# Editing a Minibinder for a Paenibacillus Deacylase, One Candidate at a Time

The target is Cys-tRNA(Pro)/Cys-tRNA(Cys) deacylase from Paenibacillus, possibly a single domain of it. Enzymes of this family remove cysteine that has been wrongly loaded onto proline tRNA. The site poses a mixed chemical problem. Greasy patches lie beside small polar residues, exposed backbone, one acidic side chain and several basic ones. A binder must cover the greasy parts without burying polar groups unpaired, and must place its charges opposite the right partners. Every structure and every outcome below is computed, a model's estimate of binding rather than a laboratory measurement.

Target sequence: MDMNALTKLLTEKKADFEILNHDKPIYTLSDASLYFDVAYAVPNLILNTDKGFYSLLISGSRGRADLDSLKEILHCSSVTLANKKQVMDQTGYKPGELPLIGLSIPYVFDRLLLQHPFVYGGLGNPLSTLKINPYDLKKLIQPIAEI

Starting binder sequence: SGYSLKYYKDLFEKLEKNPNFDSLKYEIILNDLYNFLEIMKNGDGDEDDEEVLDDEDFKDIEKMMKKLDEMIAKSKEAIAKQ

The starting binder has 82 residues, and its second helix does most of the work. There, I28 covers the target's L29, S30 and V38, while I39 lies against the target's L81, N83 and K84. Between them, D32 and N31 bond to the target's loop and helix edges, and N42 bonds to the strand end at L81 and N83. Outside that helix, Y3 and Y7 reach the target's P95 and D31, and E47 pairs with the target's K85. Each candidate below edits the running best, which at first is this starting design.

1. The first candidate is Y3K + Y7W. In the running best, Y3 sits in the binder's opening loop against the target's P95, and Y7, on the first helix, hydrogen-bonds to the target's D31. What Y3K + Y7W produces, where the target is concerned, is much weaker predicted binding, so the running best stays. The model cannot place this variant reliably, so there are no new contacts to read. With two edits made together, neither can be blamed alone.

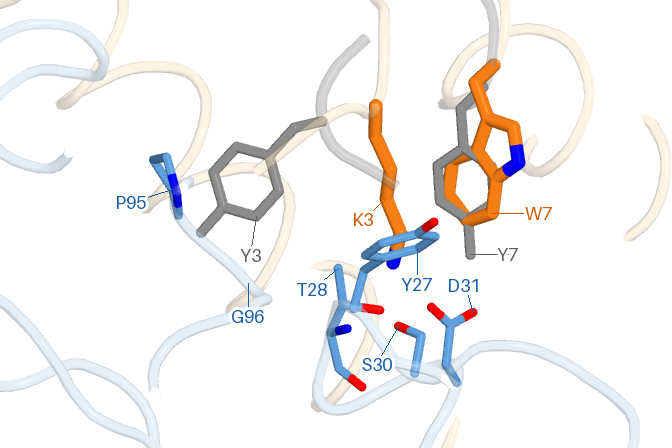
Y3K + Y7W, laid onto the earlier design's pose, near the target's D31 and P95, with the old side chains in gray, the new ones in orange and the target's residues in blue. In every panel, a dashed line is a polar contact in that particular model; the text counts only contacts that most of the models share.

2. Next comes Y3S + N31L + D49L. Y3 again starts against the target's P95. N31, on the second helix, lies on the target's G63 and hydrogen-bonds to the backbone of R64, while D49, in a loop, has no lasting contact. One would expect the Y3S + N31L + D49L variant, compared with the running best, to bind the target much more weakly, and it is set aside. No dependable pose emerges. Leucine's side chain cannot hydrogen-bond as asparagine's does, which may contribute, though three edits are entangled here.

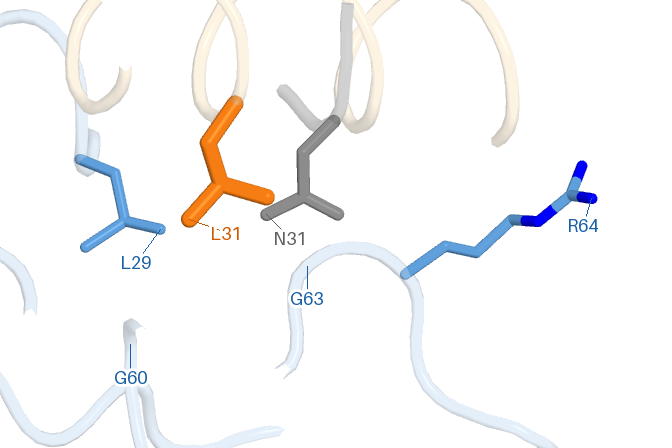
N31L, laid onto the earlier design's pose, beside the target's L29, G60, G63 and R64.

3. This candidate is D32T + D44G. D32, in the middle of the second helix, hydrogen-bonds to the side chains of the target's T28 and S30 and to the backbone of L29 and S30. D44, in a loop, only grazes the target's N83 and K85. D32T + D44G is predicted to be strongly unfavorable for binding, and the running best is kept. The model loses its confidence in how the two proteins meet. Threonine lacks aspartate's negative charge, a plausible handicap at so well-bonded a position, but D44G may also matter.

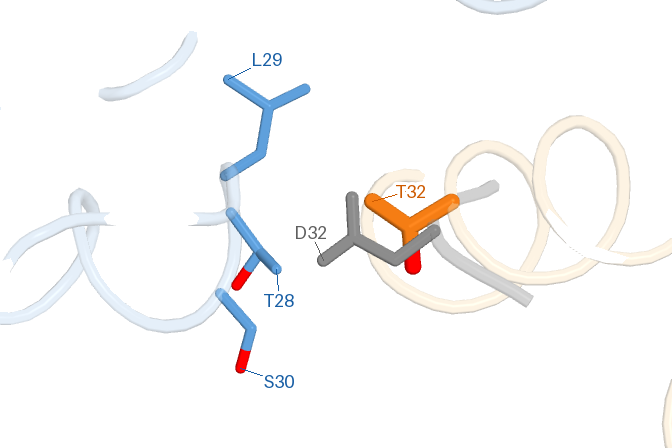
D32T beside the target's T28, L29 and S30.

4. Now Y3K is made by itself, exchanging the aromatic ring that rests on the target's P95 for a long, positively charged chain. Versus the running best, Y3K is predicted to bind much worse, so Y3 remains. Once more the variant has no trustworthy pose. The contacts therefore cannot say why, but the result does show that this edit alone is enough to upset the prediction in this background.

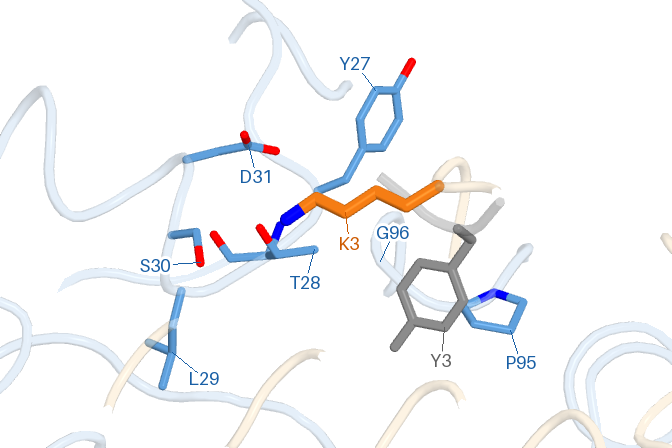
Y3K, laid onto the earlier design's pose, with the target's Y27, T28, D31 and P95 among the residues drawn.

5. The other half of the first candidate, Y7W, is also made alone. It replaces the tyrosine that hydrogen-bonds to the target's D31 with a larger aromatic residue. Y7W likely makes the binder, relative to the running best, a looser binder in the model's estimate, by a plain rather than a large margin. Y7 is retained. The binding pose is again uncertain. Tryptophan's extra bulk may be hard to fit here, but no modelled contact confirms that.

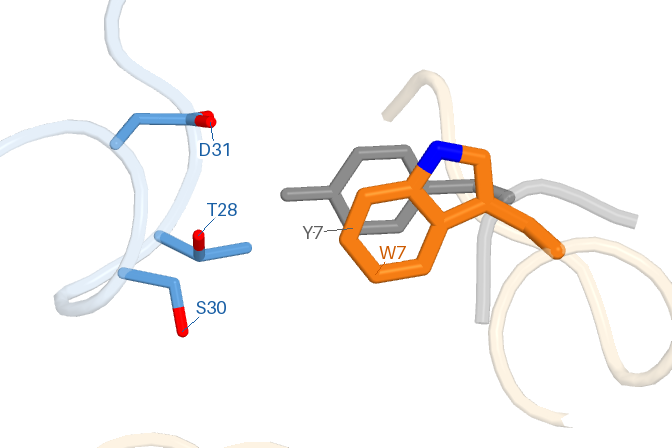
Y7W beside the target's T28, S30 and D31.

6. D32E + D49P returns to the well-bonded aspartate on the second helix, lengthening its side chain while keeping its charge. It also puts proline at loop position 49, which has no steady contact. The binder is changed by D32E + D49P. What follows for predicted binding is no net effect, and the running best is unchanged. E32 still hydrogen-bonds to S30 and to the backbone of L29 and S30 on the target, and still lies against T28. Keeping the acid probably explains why so much of the bonding survives. Nearby, N31 turns from the backbone of the target's R64 to its side chain.

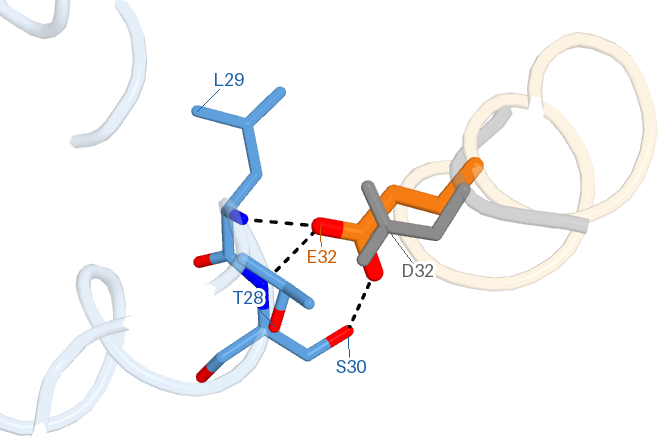
D32E beside the target's T28, L29 and S30.

7. Y3K + L24K brings back the lysine at position 3, now with a second lysine at position 24, near the start of the second helix, where leucine has no steady contact. What Y3K + L24K produces, where the target is concerned, is tighter predicted binding, and both edits are carried forward. K3 now forms a salt bridge with the target's D31 and lies against Y27 and T28, while K24 forms one with the target's D37. Two new pairings of opposite charge are a likely reason. They appear even though Y7 loses its bond to D31. Since Y3K alone fared badly, L24K makes the difference in its presence; L24K alone is untested.

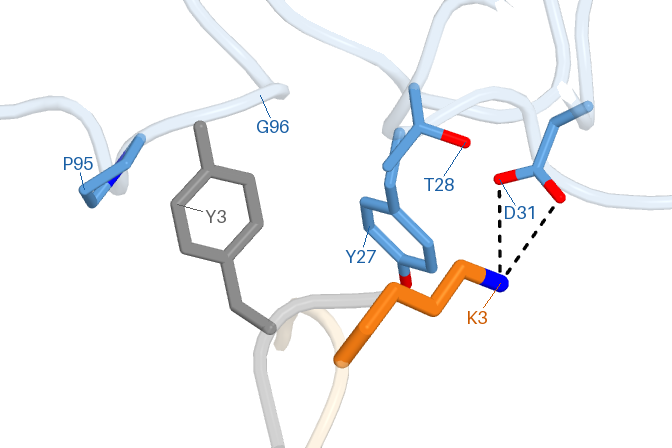
Y3K beside the target's Y27, T28, D31, P95 and G96.

8. The next candidate is I29Q + L30Y + E50L. On the second helix, I29 just brushes the target's S30 and L30 has no steady contact; E50, in a loop, has none either. One would expect the I29Q + L30Y + E50L variant, compared with the running best, to bind the target much more weakly. It is dropped. The model cannot settle on a pose, and such slight starting contacts do not explain so large a fall. All three edits change polarity, but which one matters cannot be told.

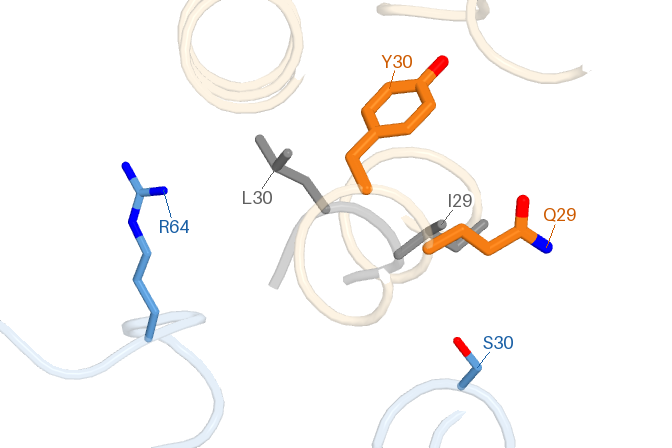
I29Q + L30Y near the target's S30 and R64.

9. N31Q + E38T + E47K changes three residues that all touch the target. N31 lies on L29 and G63 and hydrogen-bonds to the backbone of G63, E38 rests on L81, and loop residue E47 lies along K85. N31Q + E38T + E47K is predicted to be strongly unfavorable for binding, so all three residues stay as they were. No reliable complex is modelled. E47K would set a positive charge near the target's positive K85, a likely source of repulsion, though the other two edits may share the blame.

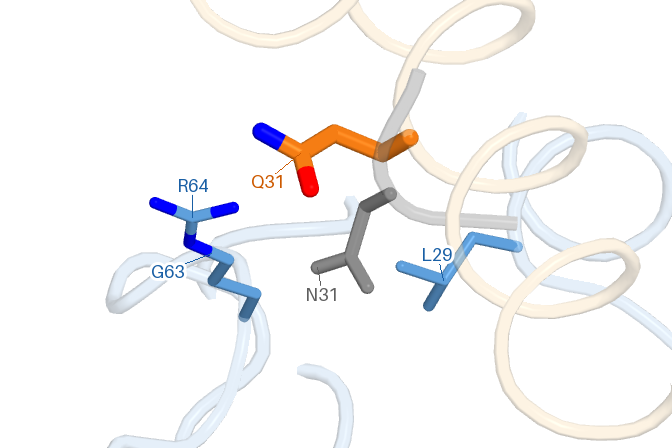
N31Q beside the target's L29, G63 and R64.

10. K3S + Y34E + E38M shortens the lysine paired with the target's D31, replaces the tyrosine lying on R64 with an acid, and swaps E38, which rests on L81, for methionine. Versus the running best, K3S + Y34E + E38M is predicted to bind worse, and it is not adopted. S3 scarcely meets T28 and E34 scarcely meets R64, despite its opposite charge. M38 does reach L67 as well as L81, and Y7 gains bonds to T28 and D31. Serine is too short and has no charge to replace lysine's pairing with D31, which may be part of the cost.

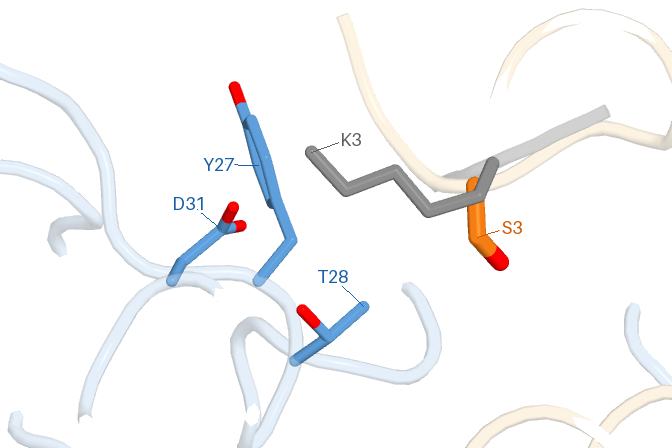
K3S beside the target's Y27, T28 and D31.

11. F36E is a single edit on the second helix, where phenylalanine has no steady contact with the target. It trades a large greasy ring for a negatively charged chain. F36E likely makes the binder, relative to the running best, a much tighter binder by the model's estimate, and it joins the running best. E36 itself only skims the target's Y27 and T28. Elsewhere, Y7 now hydrogen-bonds to T28 and D31, while K3 loses its salt bridge with D31 and I28 leaves L29 and S30. This mixed exchange does not account for the size of the gain.

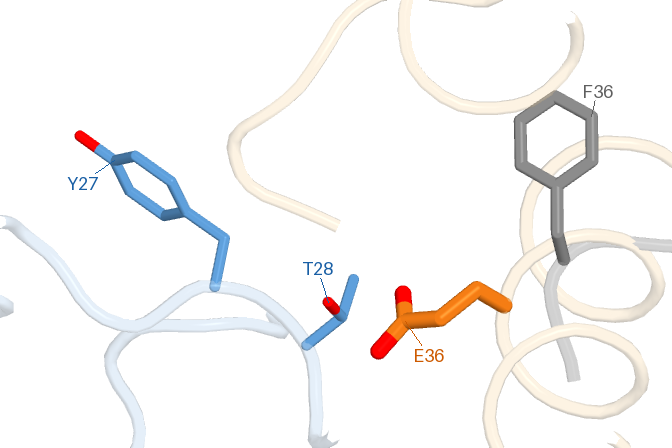
F36E near the target's Y27 and T28.

12. N18E + Y26F + I39Q combines two positions with no steady contact, N18 and Y26, with I39, which lies on the target's L81 and N83. The binder is changed by N18E + Y26F + I39Q. What follows for binding, as predicted, is impairment, and the running best stands. Q39 hydrogen-bonds to the backbone of A82 and touches N83 and P95, but no longer covers L81. A polar side chain is probably a poorer match for that leucine, even with a new bond. Y7 also loses its contacts with T28, and the three edits cannot be separated.

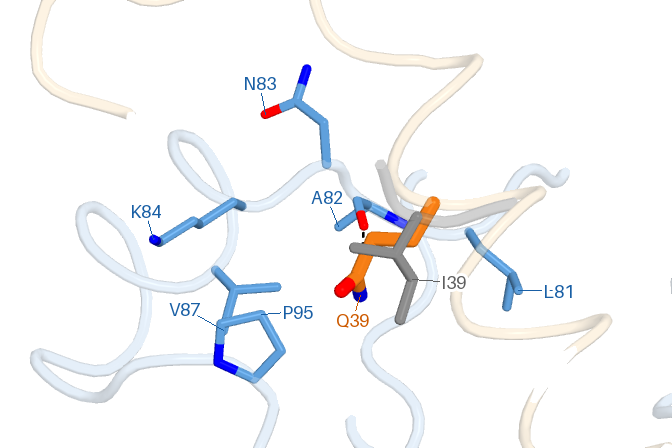
I39Q, with the target's L81, A82, N83 and P95 among the residues drawn.

13. Y7H + D32Y + E38W alters three contact residues. Y7 hydrogen-bonds to the target's T28 and D31, D32 bonds to the backbone of L29, and E38 rests on L81. What Y7H + D32Y + E38W produces, where the target is concerned, is much weaker predicted binding, and none of it is kept. The model finds no pose it can trust. Tyrosine at 32 gives up the acid's charge, a plausible loss, but the edits at 7 and 38 could be equally responsible.

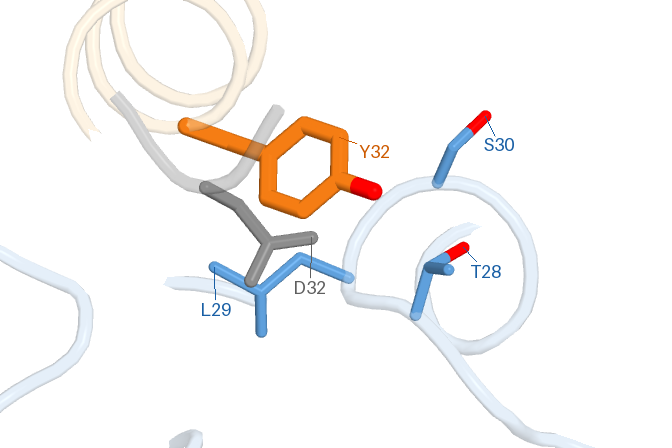
D32Y beside the target's T28, L29 and S30.

14. E27K reverses a charge on the second helix at a residue that does not steadily touch the target. One would expect the E27K variant, compared with the running best, to bind the target more weakly, so E27 is retained. K27 makes no steady contact either. The changes are in its neighbors: K24 loses its hydrogen bond to the backbone of the target's S61, and N31 loses its bond to R64. A new positive charge close to K24 on the same helix may disturb that lysine, an indirect effect at most.

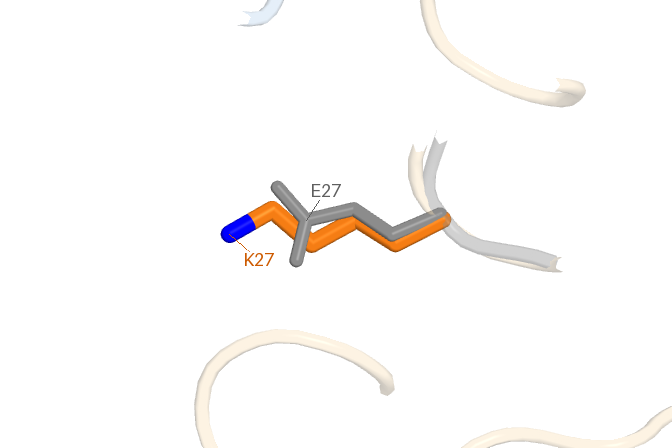
E27K, with no target residue close enough to be drawn.

15. D22E + M71L makes two conservative edits away from the interface, one in a loop and one on the third helix. D22E keeps the charge, and M71L keeps a greasy side chain. D22E + M71L is predicted to be strongly unfavorable for binding, and the running best is left alone. Neither new residue touches the target steadily, yet the whole pose shifts. I28 regains L29 and S30, while Y7 loses its contacts with T28 and K3 leaves Y27. These contacts do not explain so large a drop.

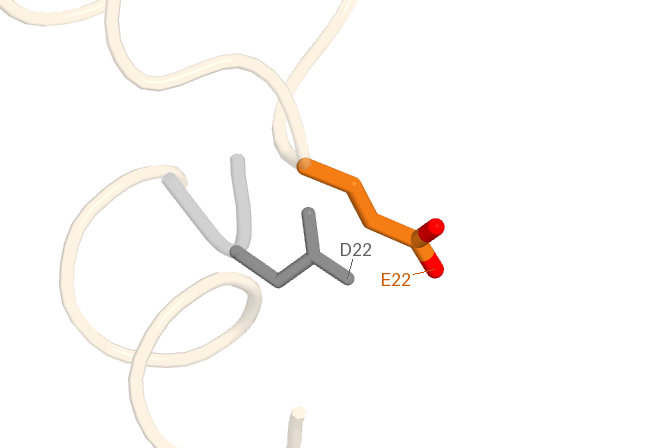
D22E, with no target residue close enough to be drawn.

16. I39Q + N42D edits the far end of the second helix. I39 covers the target's L81 and N83. N42 bonds through its side chain to the backbone of L81 and through its own backbone to N83. Versus the running best, I39Q + N42D is predicted to bind much worse, and both original residues stay. The pose shifts, Q39 moves from L81 to P95, and D42 merely grazes N83. Aspartate lacks asparagine's amide and adds a charge, which may weaken this anchor, though I39Q is also present.

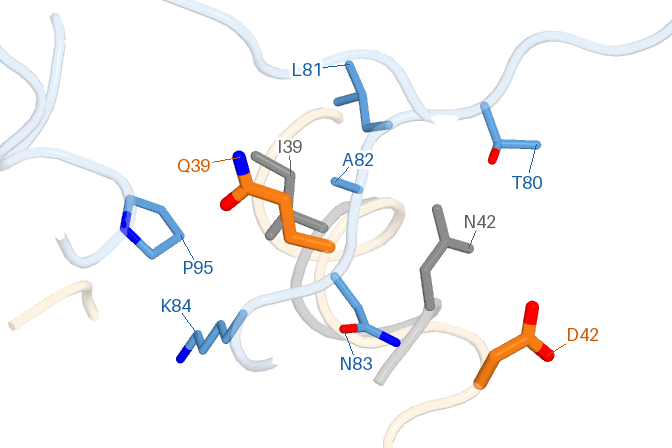
I39Q + N42D, with the target's L81, N83, K84 and P95 among the residues drawn.

17. S4P + D22E + M71L repeats the pair from candidate 15 and adds proline at position 4, in the opening loop, where serine has no steady contact. S4P + D22E + M71L likely makes the binder, relative to the running best, a tighter binder in the model's estimate, and all three edits are adopted. None of them touches the target steadily, but loop residue D48 gains a salt bridge with K84. Against candidate 15, S4P makes the difference when the other two are present. Proline's stiffness may steady the loop, though the contacts do not show this.

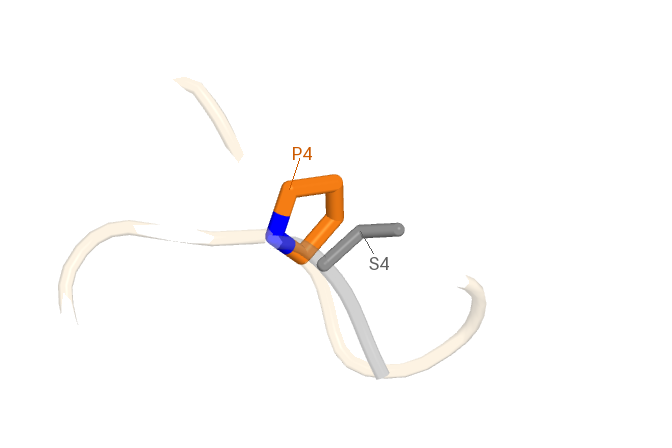
S4P, with no target residue close enough to be drawn.

The last candidate adopted is also the best overall. It differs from the start by Y3K, S4P, D22E, L24K, F36E and M71L, and is predicted to bind far better than the starting design, with a confidently modelled interface.

Final binder sequence: SGKPLKYYKDLFEKLEKNPNFESKKYEIILNDLYNELEIMKNGDGDEDDEEVLDDEDFKDIEKMMKKLDELIAKSKEAIAKQ

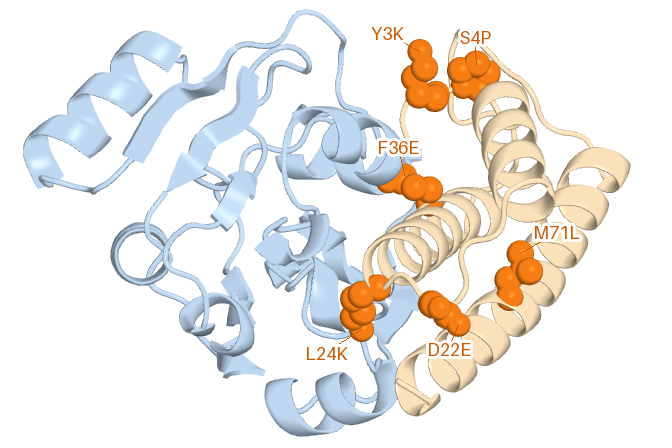
The whole final complex, with the target in pale blue, the binder in pale orange and the side chains that differ from the start as orange spheres.

What this target wants, so far as the predictions favor anything, is a second helix that combines greasy contacts with well-placed polar ones. In the final model, I28 covers V38 and A39, and I39 covers L81 and N83. Greasy side chains suit both places, and glutamine at 39 appears only in candidates that lose ground. Position 32 favors an acid: glutamate holds its own there, while threonine and tyrosine occur only in failing combinations. Asparagine is the safest choice at 31, beside G63 and R64, and at 42, beside L81 and N83, though its replacements were never tested alone.

Charge should follow the target's own. Acids at 47 and 48 suit K85 and K84, and lysine near D31 can help, but only with the right surroundings: Y3K is predicted to fail alone and to succeed with L24K. In the final model K3 rests on Y27 instead, while Y7 bonds to T28 and D31. Tyrosine is worth keeping at 7, since tryptophan there is predicted to be worse even as a single edit.

Residues beyond the contact surface deserve equal care. F36E is predicted to help greatly and E27K to hurt, although neither new side chain holds the target firmly. D22E + M71L is favored only with S4P. The predictions therefore advise against greasy or oversized replacements at bonded positions, against positive charge facing K84 and K85, and against assuming that an edit will behave the same way in a new background.